A phenylalanine on a β-strand, with methionines on a nearby strand, gave this site its hydrophobic character. The target was a gliding motility-associated C-terminal domain-containing protein from Mucilaginibacter, possibly a single domain of it, and the binder was a nanobody.

Target sequence: FNNLYYPESLSEPSPYIALNEDGISVNRGLSPNGDGINDILMIKGITRYPDNKLMIMSRSGELVYEIKGYDNSNKVFDGHSNKTGAMQLPGTYFYSLDYSANGIAKHKTGFIVLKY

Starting nanobody: EVQLQESGGGLVQAGGSLRLSCAASGSISNFIFAGWYRQAPGKQREVVAVISSDGQIFYVDSVKGRFTISRDNAKNTVYLQMNSLKPEDTAVYYCNVLPRNDPDYGEWGKGTLVTVSS

All structures, and every verdict on whether binding rose, fell or held, came from computation rather than experiment. Numbering runs sequentially along each chain, without an antibody scheme. Each mutant was made from and compared with the template, the best design up to that point.

## Mutant 1: CDR1

I32V was predicted to bind more tightly and became the template. The shorter side chain kept target Ser96 and exchanged Met55 for His107. Binder Val47 and Arg100 gained backbone hydrogen bonds to target Arg59 and Lys53, suggesting that less bulk let the surfaces settle together.

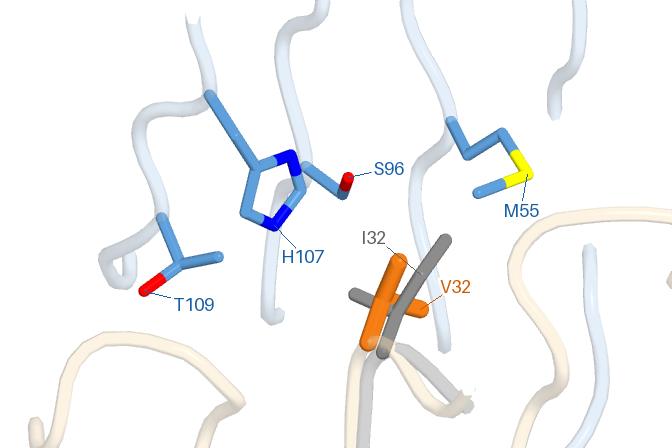
I32V near target Met55, Ser96 and His107, with the old side chain gray, the new one orange and target residues blue. Here and below, any dashes link polar atoms that lie close in one sampled model; a bond that most other predictions lack is treated as absent in the text.

## Mutant 2: CDR2 and CDR3

Q56N, F58Y and D104G together left predicted binding about the same. Asn56 gained hydrogen bonds to target Thr109, but Tyr58 lost Thr92 and Gly104 gave up the salt bridge to Lys83. Gains and losses may have cancelled.

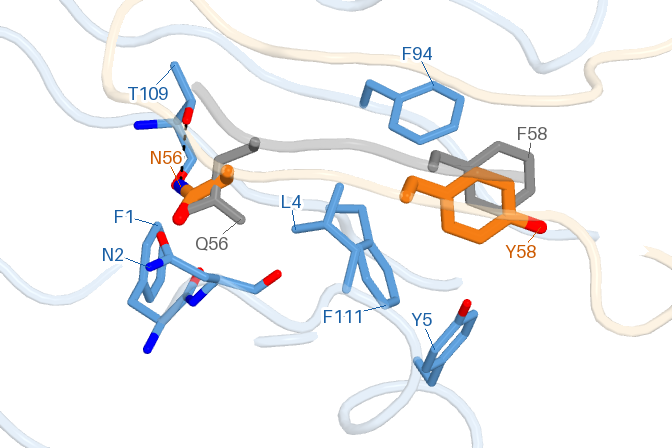
F58Y and Q56N near target Phe94, Thr109 and Phe111.

## Mutant 3: CDR2 and CDR3

Q56D, F58D and L98I made a far poorer predicted binder. No reliable complex emerged. Phe58 had rested on target Thr92 and Phe94, and Leu98 on Met55, Met57 and Leu63; putting a charge against that largely nonpolar surface was plausibly costly.

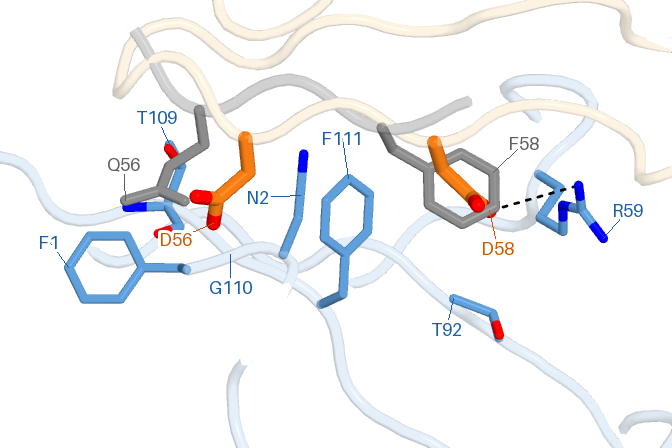
F58D and Q56D near target Thr92, Thr109 and Phe111.

## Mutant 4: CDR2

With Q56N alone, predicted binding was essentially unchanged. Asparagine hydrogen-bonded to target Thr109, which glutamine had only grazed, but binder Pro103 left target Met55 and the salt bridge to Lys83 disappeared.

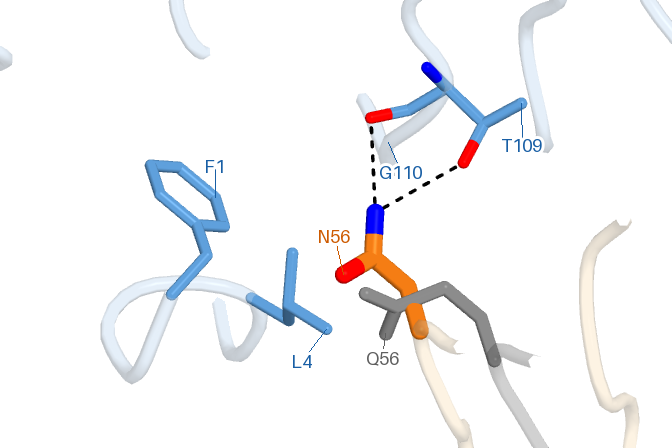
Q56N near target Thr109 and Gly110.

## Mutant 5: CDR2 and CDR3

The modelled interface deteriorated with D54Q, F58G and L98F. Gln54 still bonded to target Thr109, and Phe98 still reached Met57 and Leu63. Gly58, however, had no ring to cover target Thr92 and Phe94, a likely cost, and the binder shifted.

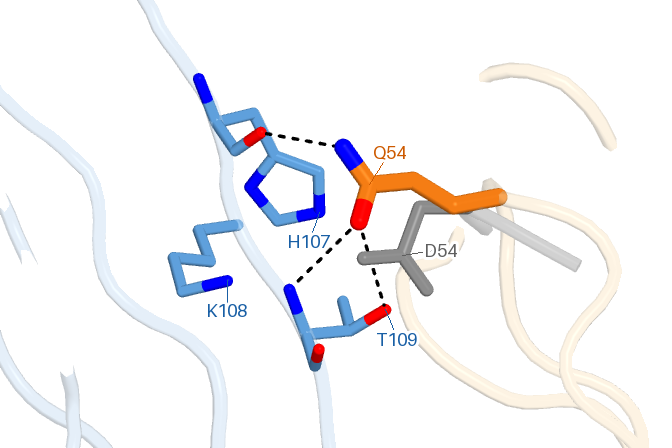
D54Q near target His107, Lys108 and Thr109.

## Mutant 6: CDR2 and CDR3

S52R, D54Y and L98P were predicted to weaken binding greatly, and the binder could not be placed reliably. Bulky residues replaced the small ones bonded to target Thr109, while proline displaced a leucine lying against Met55, Met57 and Leu63. Any could have been responsible.

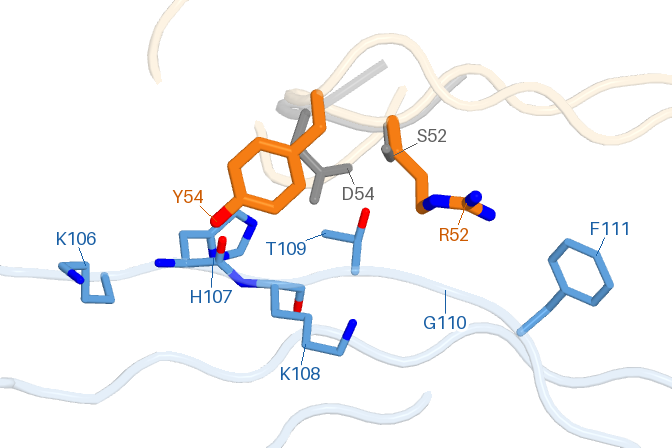
D54Y and S52R near target Lys108, Thr109 and Gly110.

## Mutant 7: CDR2 and CDR3

S52G, Q56N and G106P gave a far better predicted binder, the new template. Gly52 surrendered serine's hydrogen bond to target Thr109, Asn56 bonded to that residue's backbone, and Pro106 made no lasting contact. In the shifted pose, binder Val47 reached target Phe94, Asp54 met Lys108, and Arg45 paired with Glu62.

Since Q56N alone had been neutral, extra room at 52 or a stiffer CDR3 may have helped, though neither was tested separately.

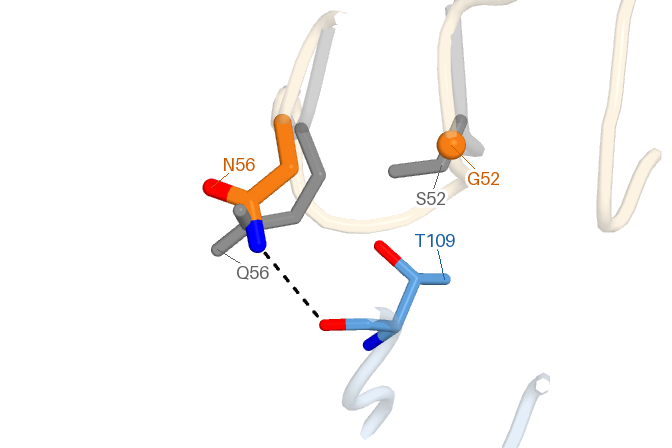
Q56N and S52G beside target Thr109.

## Mutant 8: CDR2 and CDR3

With F58Y, P99F and Y105H, the modelled interface improved, and this mutant became the template. Tyr58 kept target Phe94 and Phe111, trading Tyr6 and Gly110 for Thr92. Neither Phe99 nor His105 held a steady contact, although Tyr105 had engaged target Gly61 through Leu63. Binder Pro103 returned to target Met55 and Leu63 as the pose moved, but the contacts did not clearly explain the gain.

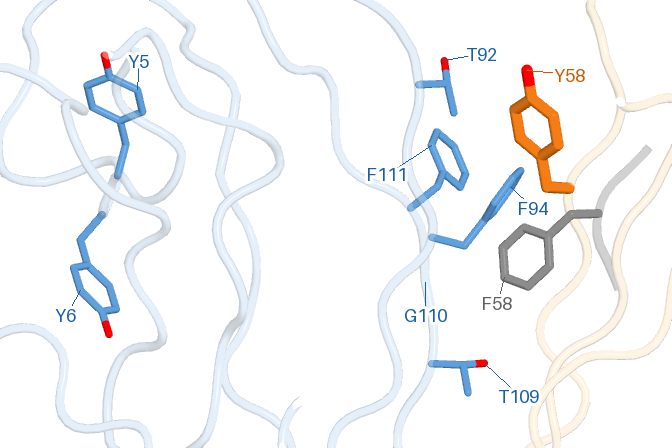
F58Y near target Thr92, Phe94 and Phe111.

## Mutant 9: CDR2 and CDR3

The mutant carrying Y58K, L98Y and D104P was predicted to bind more weakly. Tyr98 added hydrogen bonds to the backbone of target Gly61 and Leu63, and Pro104 traded the Lys83 salt bridge for packing on Lys53, Met55 and Glu66. These apparently failed to offset Lys58 losing target Thr92 and binder Val50 and Pro103 losing hydrophobic contacts.

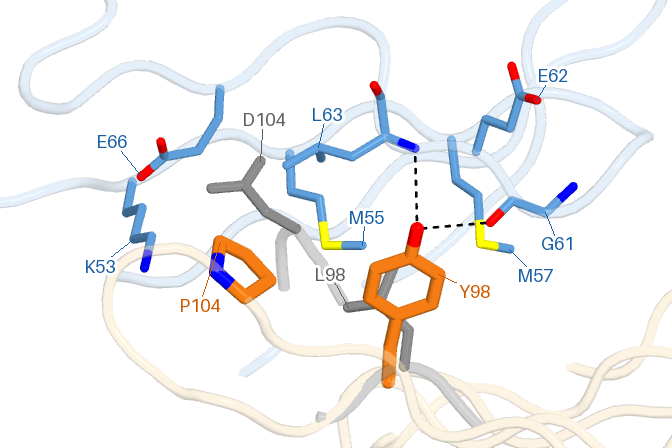
L98Y and D104P near target Met55, Gly61, Leu63 and Glu66.

## Mutant 10: CDR2 and CDR3

S53L, R100L and P103W produced a much poorer predicted binder. No dependable pose was found. Leucine could not reproduce Arg100's salt bridge to target Asp98 or its hydrogen bond to His107, and tryptophan may have crowded target Met55 and Leu63.

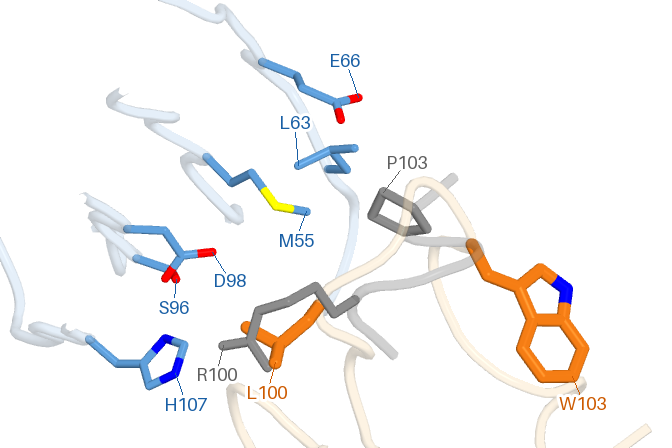
R100L and P103W near target Met55, Leu63, Asp98 and His107.

## Mutant 11: CDR1 and CDR3

After F33S, R100N and D104Y, the modelled interface deteriorated sharply. Phe33 had spanned target Met57, Phe94, Tyr95, Ser96 and Thr109; serine merely brushed Thr109. Asn100 and Tyr104 lost the salt bridges to target Asp98 and Lys83, so hydrophobic and electrostatic anchoring went together.

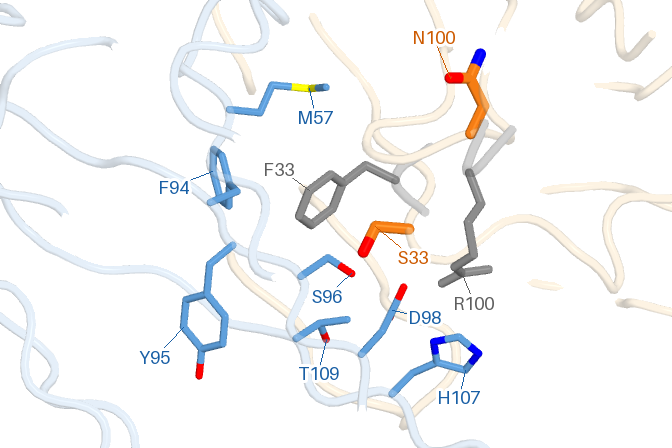
F33S and R100N near target Met57, Phe94, Asp98 and His107.

## Mutant 12: CDR2 and CDR3

Predicted binding was far weaker with V50A, R100P and P103H. Alanine fell short of target Met57 and Phe94, Pro100 lost Asp98 and His107, and His103 left Met55 and Leu63. New hydrogen bonds to target Lys53 and Lys83 seemed poor compensation.

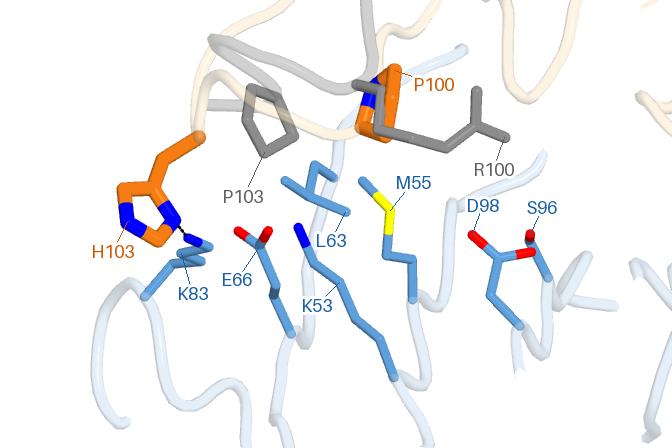
R100P and P103H near target Lys53, Met55, Lys83 and Asp98.

## Mutant 13: all three CDRs

F33S, D54E and P106V yielded a far poorer predicted binder, without a trustworthy pose. The ring over target Met57 and Phe94 was again removed, and the longer glutamate may have misaligned the bonds to Thr109. Pro106 had only grazed target Gly61.

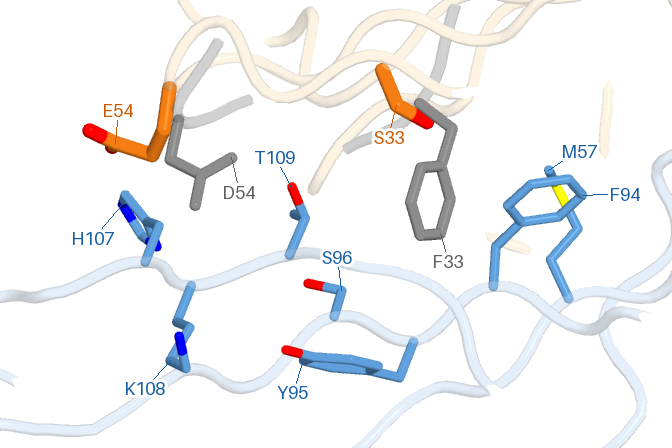
F33S and D54E near target Met57, Phe94 and Thr109.

## Mutant 14: CDR2

V50A, G52F and Y58L greatly weakened predicted binding. Ala50 again lost its contacts, and Leu58 kept target Phe94 but lost Thr92 and Phe111. Phe52 settled on target Phe94, Thr109 and Gly110, perhaps displacing binder Phe33, which lost Tyr95, Ser96 and Thr109.

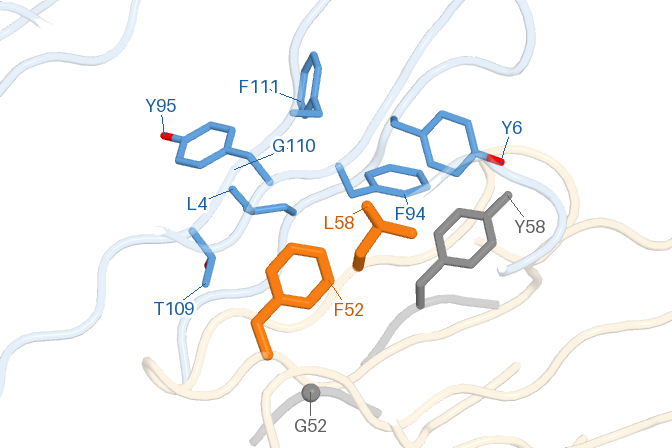
Y58L and G52F near target Tyr6, Phe94 and Thr109.

## Mutant 15: CDR2 and CDR3

N56K, D104T and P106K made little difference to predicted binding. Lys56 gave up target Thr109 and approached the like-charged Lys108, while Lys106 found no steady partner. Thr104 lost attraction to target Lys83 but also repulsion from Glu66, possibly an even trade.

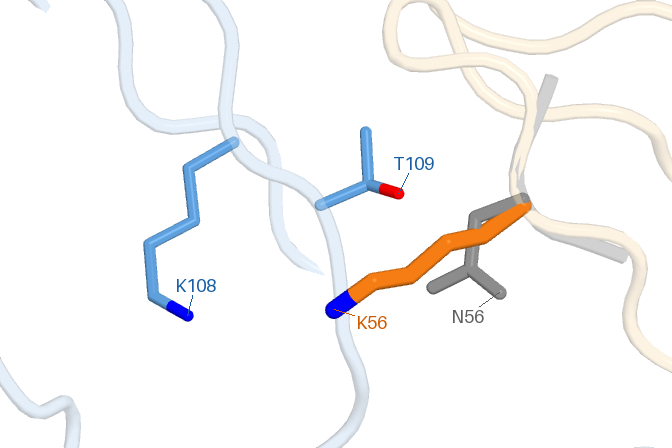
N56K near target Lys108 and Thr109.

## Mutant 16: all three CDRs

The modelled interface deteriorated greatly with V32S, D54H and P103Y. Ser32 exchanged packing on target Met55 for a hydrogen bond to Ser96, His54 moved from Lys108 and Thr109 to His107, and Tyr103 left Met55 and Leu63. The new polar contacts apparently could not replace the old fit.

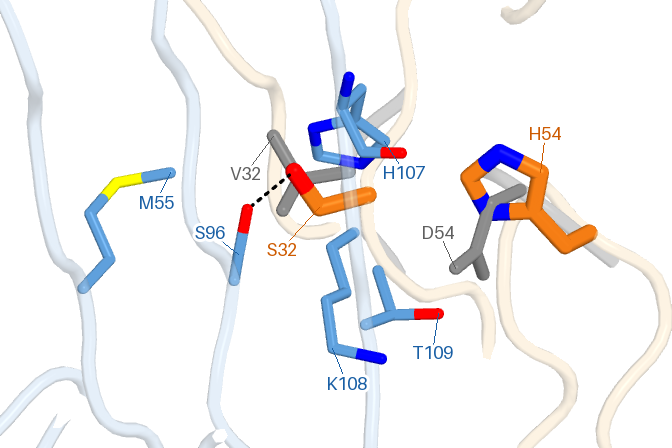
D54H and V32S near target Met55, Ser96, His107 and Thr109.

## Mutant 17: CDR2 and CDR3

D54N, Y58F and R100E were predicted to make binding far weaker, and no credible complex formed. Phe58 had served in earlier templates, so suspicion fell on the charges: Glu100 would oppose target Asp98, and Asn54 removed a negative charge beside Lys108.

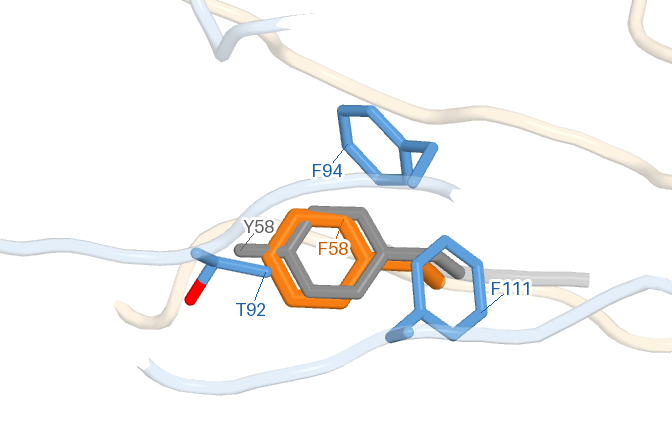
Y58F near target Thr92, Phe94 and Phe111.

## Mutant 18: CDR2 and CDR3

Combining D54S, Y58W and P103I gave a much poorer predicted binder. Trp58 retained tyrosine's partners, and Ser54 still bonded to target Thr109 but lost its packing there and on Lys108. Ile103 left target Met55 and Leu63, and binder Val32 and Val50 also lost their methionine contacts, which may have mattered more.

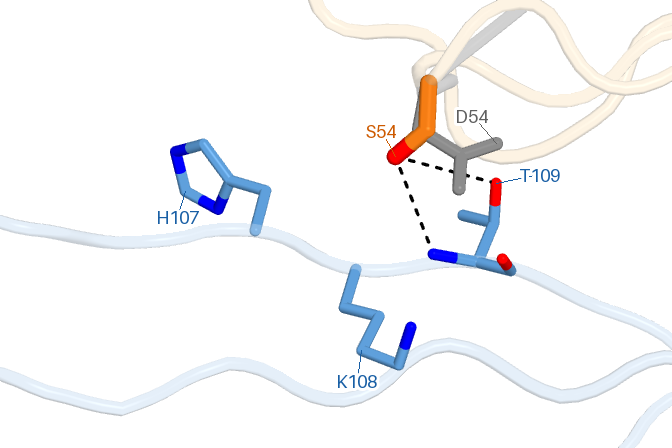
D54S near target His107, Lys108 and Thr109.

## Mutant 19: CDR2

N56R left predicted binding much as it was. Arginine lost the hydrogen bond to target Thr109's backbone, but binder Tyr58 supplied one in the shifted pose. Position 56 appeared to tolerate varied polar side chains.

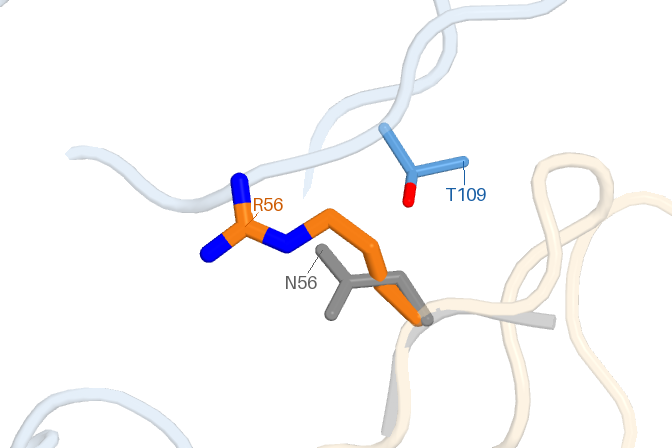
N56R beside target Thr109.

## What the predictions favored

The best design was mutant 8, carrying I32V, S52G, Q56N, F58Y, P99F, Y105H and G106P. It was a far better predicted binder than the start, with a confidently modelled interface.

Final nanobody: EVQLQESGGGLVQAGGSLRLSCAASGSISNFVFAGWYRQAPGKQREVVAVIGSDGNIYYVDSVKGRFTISRDNAKNTVYLQMNSLKPEDTAVYYCNVLFRNDPDHPEWGKGTLVTVSS

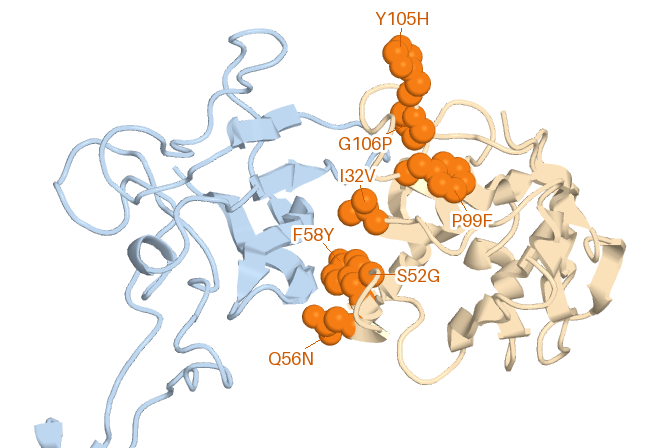
The final complex, with the target pale blue, the binder pale orange and side chains differing from the start as orange spheres.

Most replacements came in groups, so these preferences were largely inferred. The predictions favored hydrophobic cover for target Met55, Met57, Leu63, Phe94 and Phe111. The binder supplied it with rings at 33 and 58, compact valines at 32, 47 and 50, Leu98 and Pro103, while framework Tyr37 and Trp108 rested on target Ser60.

Around that patch, they favored binder Asp54 against target Lys108 and Thr109, Arg100 against target Asp98 and His107, and a tiny residue at 52. Binder positions 56 and 104 were more forgiving. The changes to avoid were those that accompanied weaker predicted binding: removing either ring, shrinking Val50, enlarging position 52, replacing Asp54, Arg100 or Pro103, and trading hydrophobic packing for extra hydrogen bonds.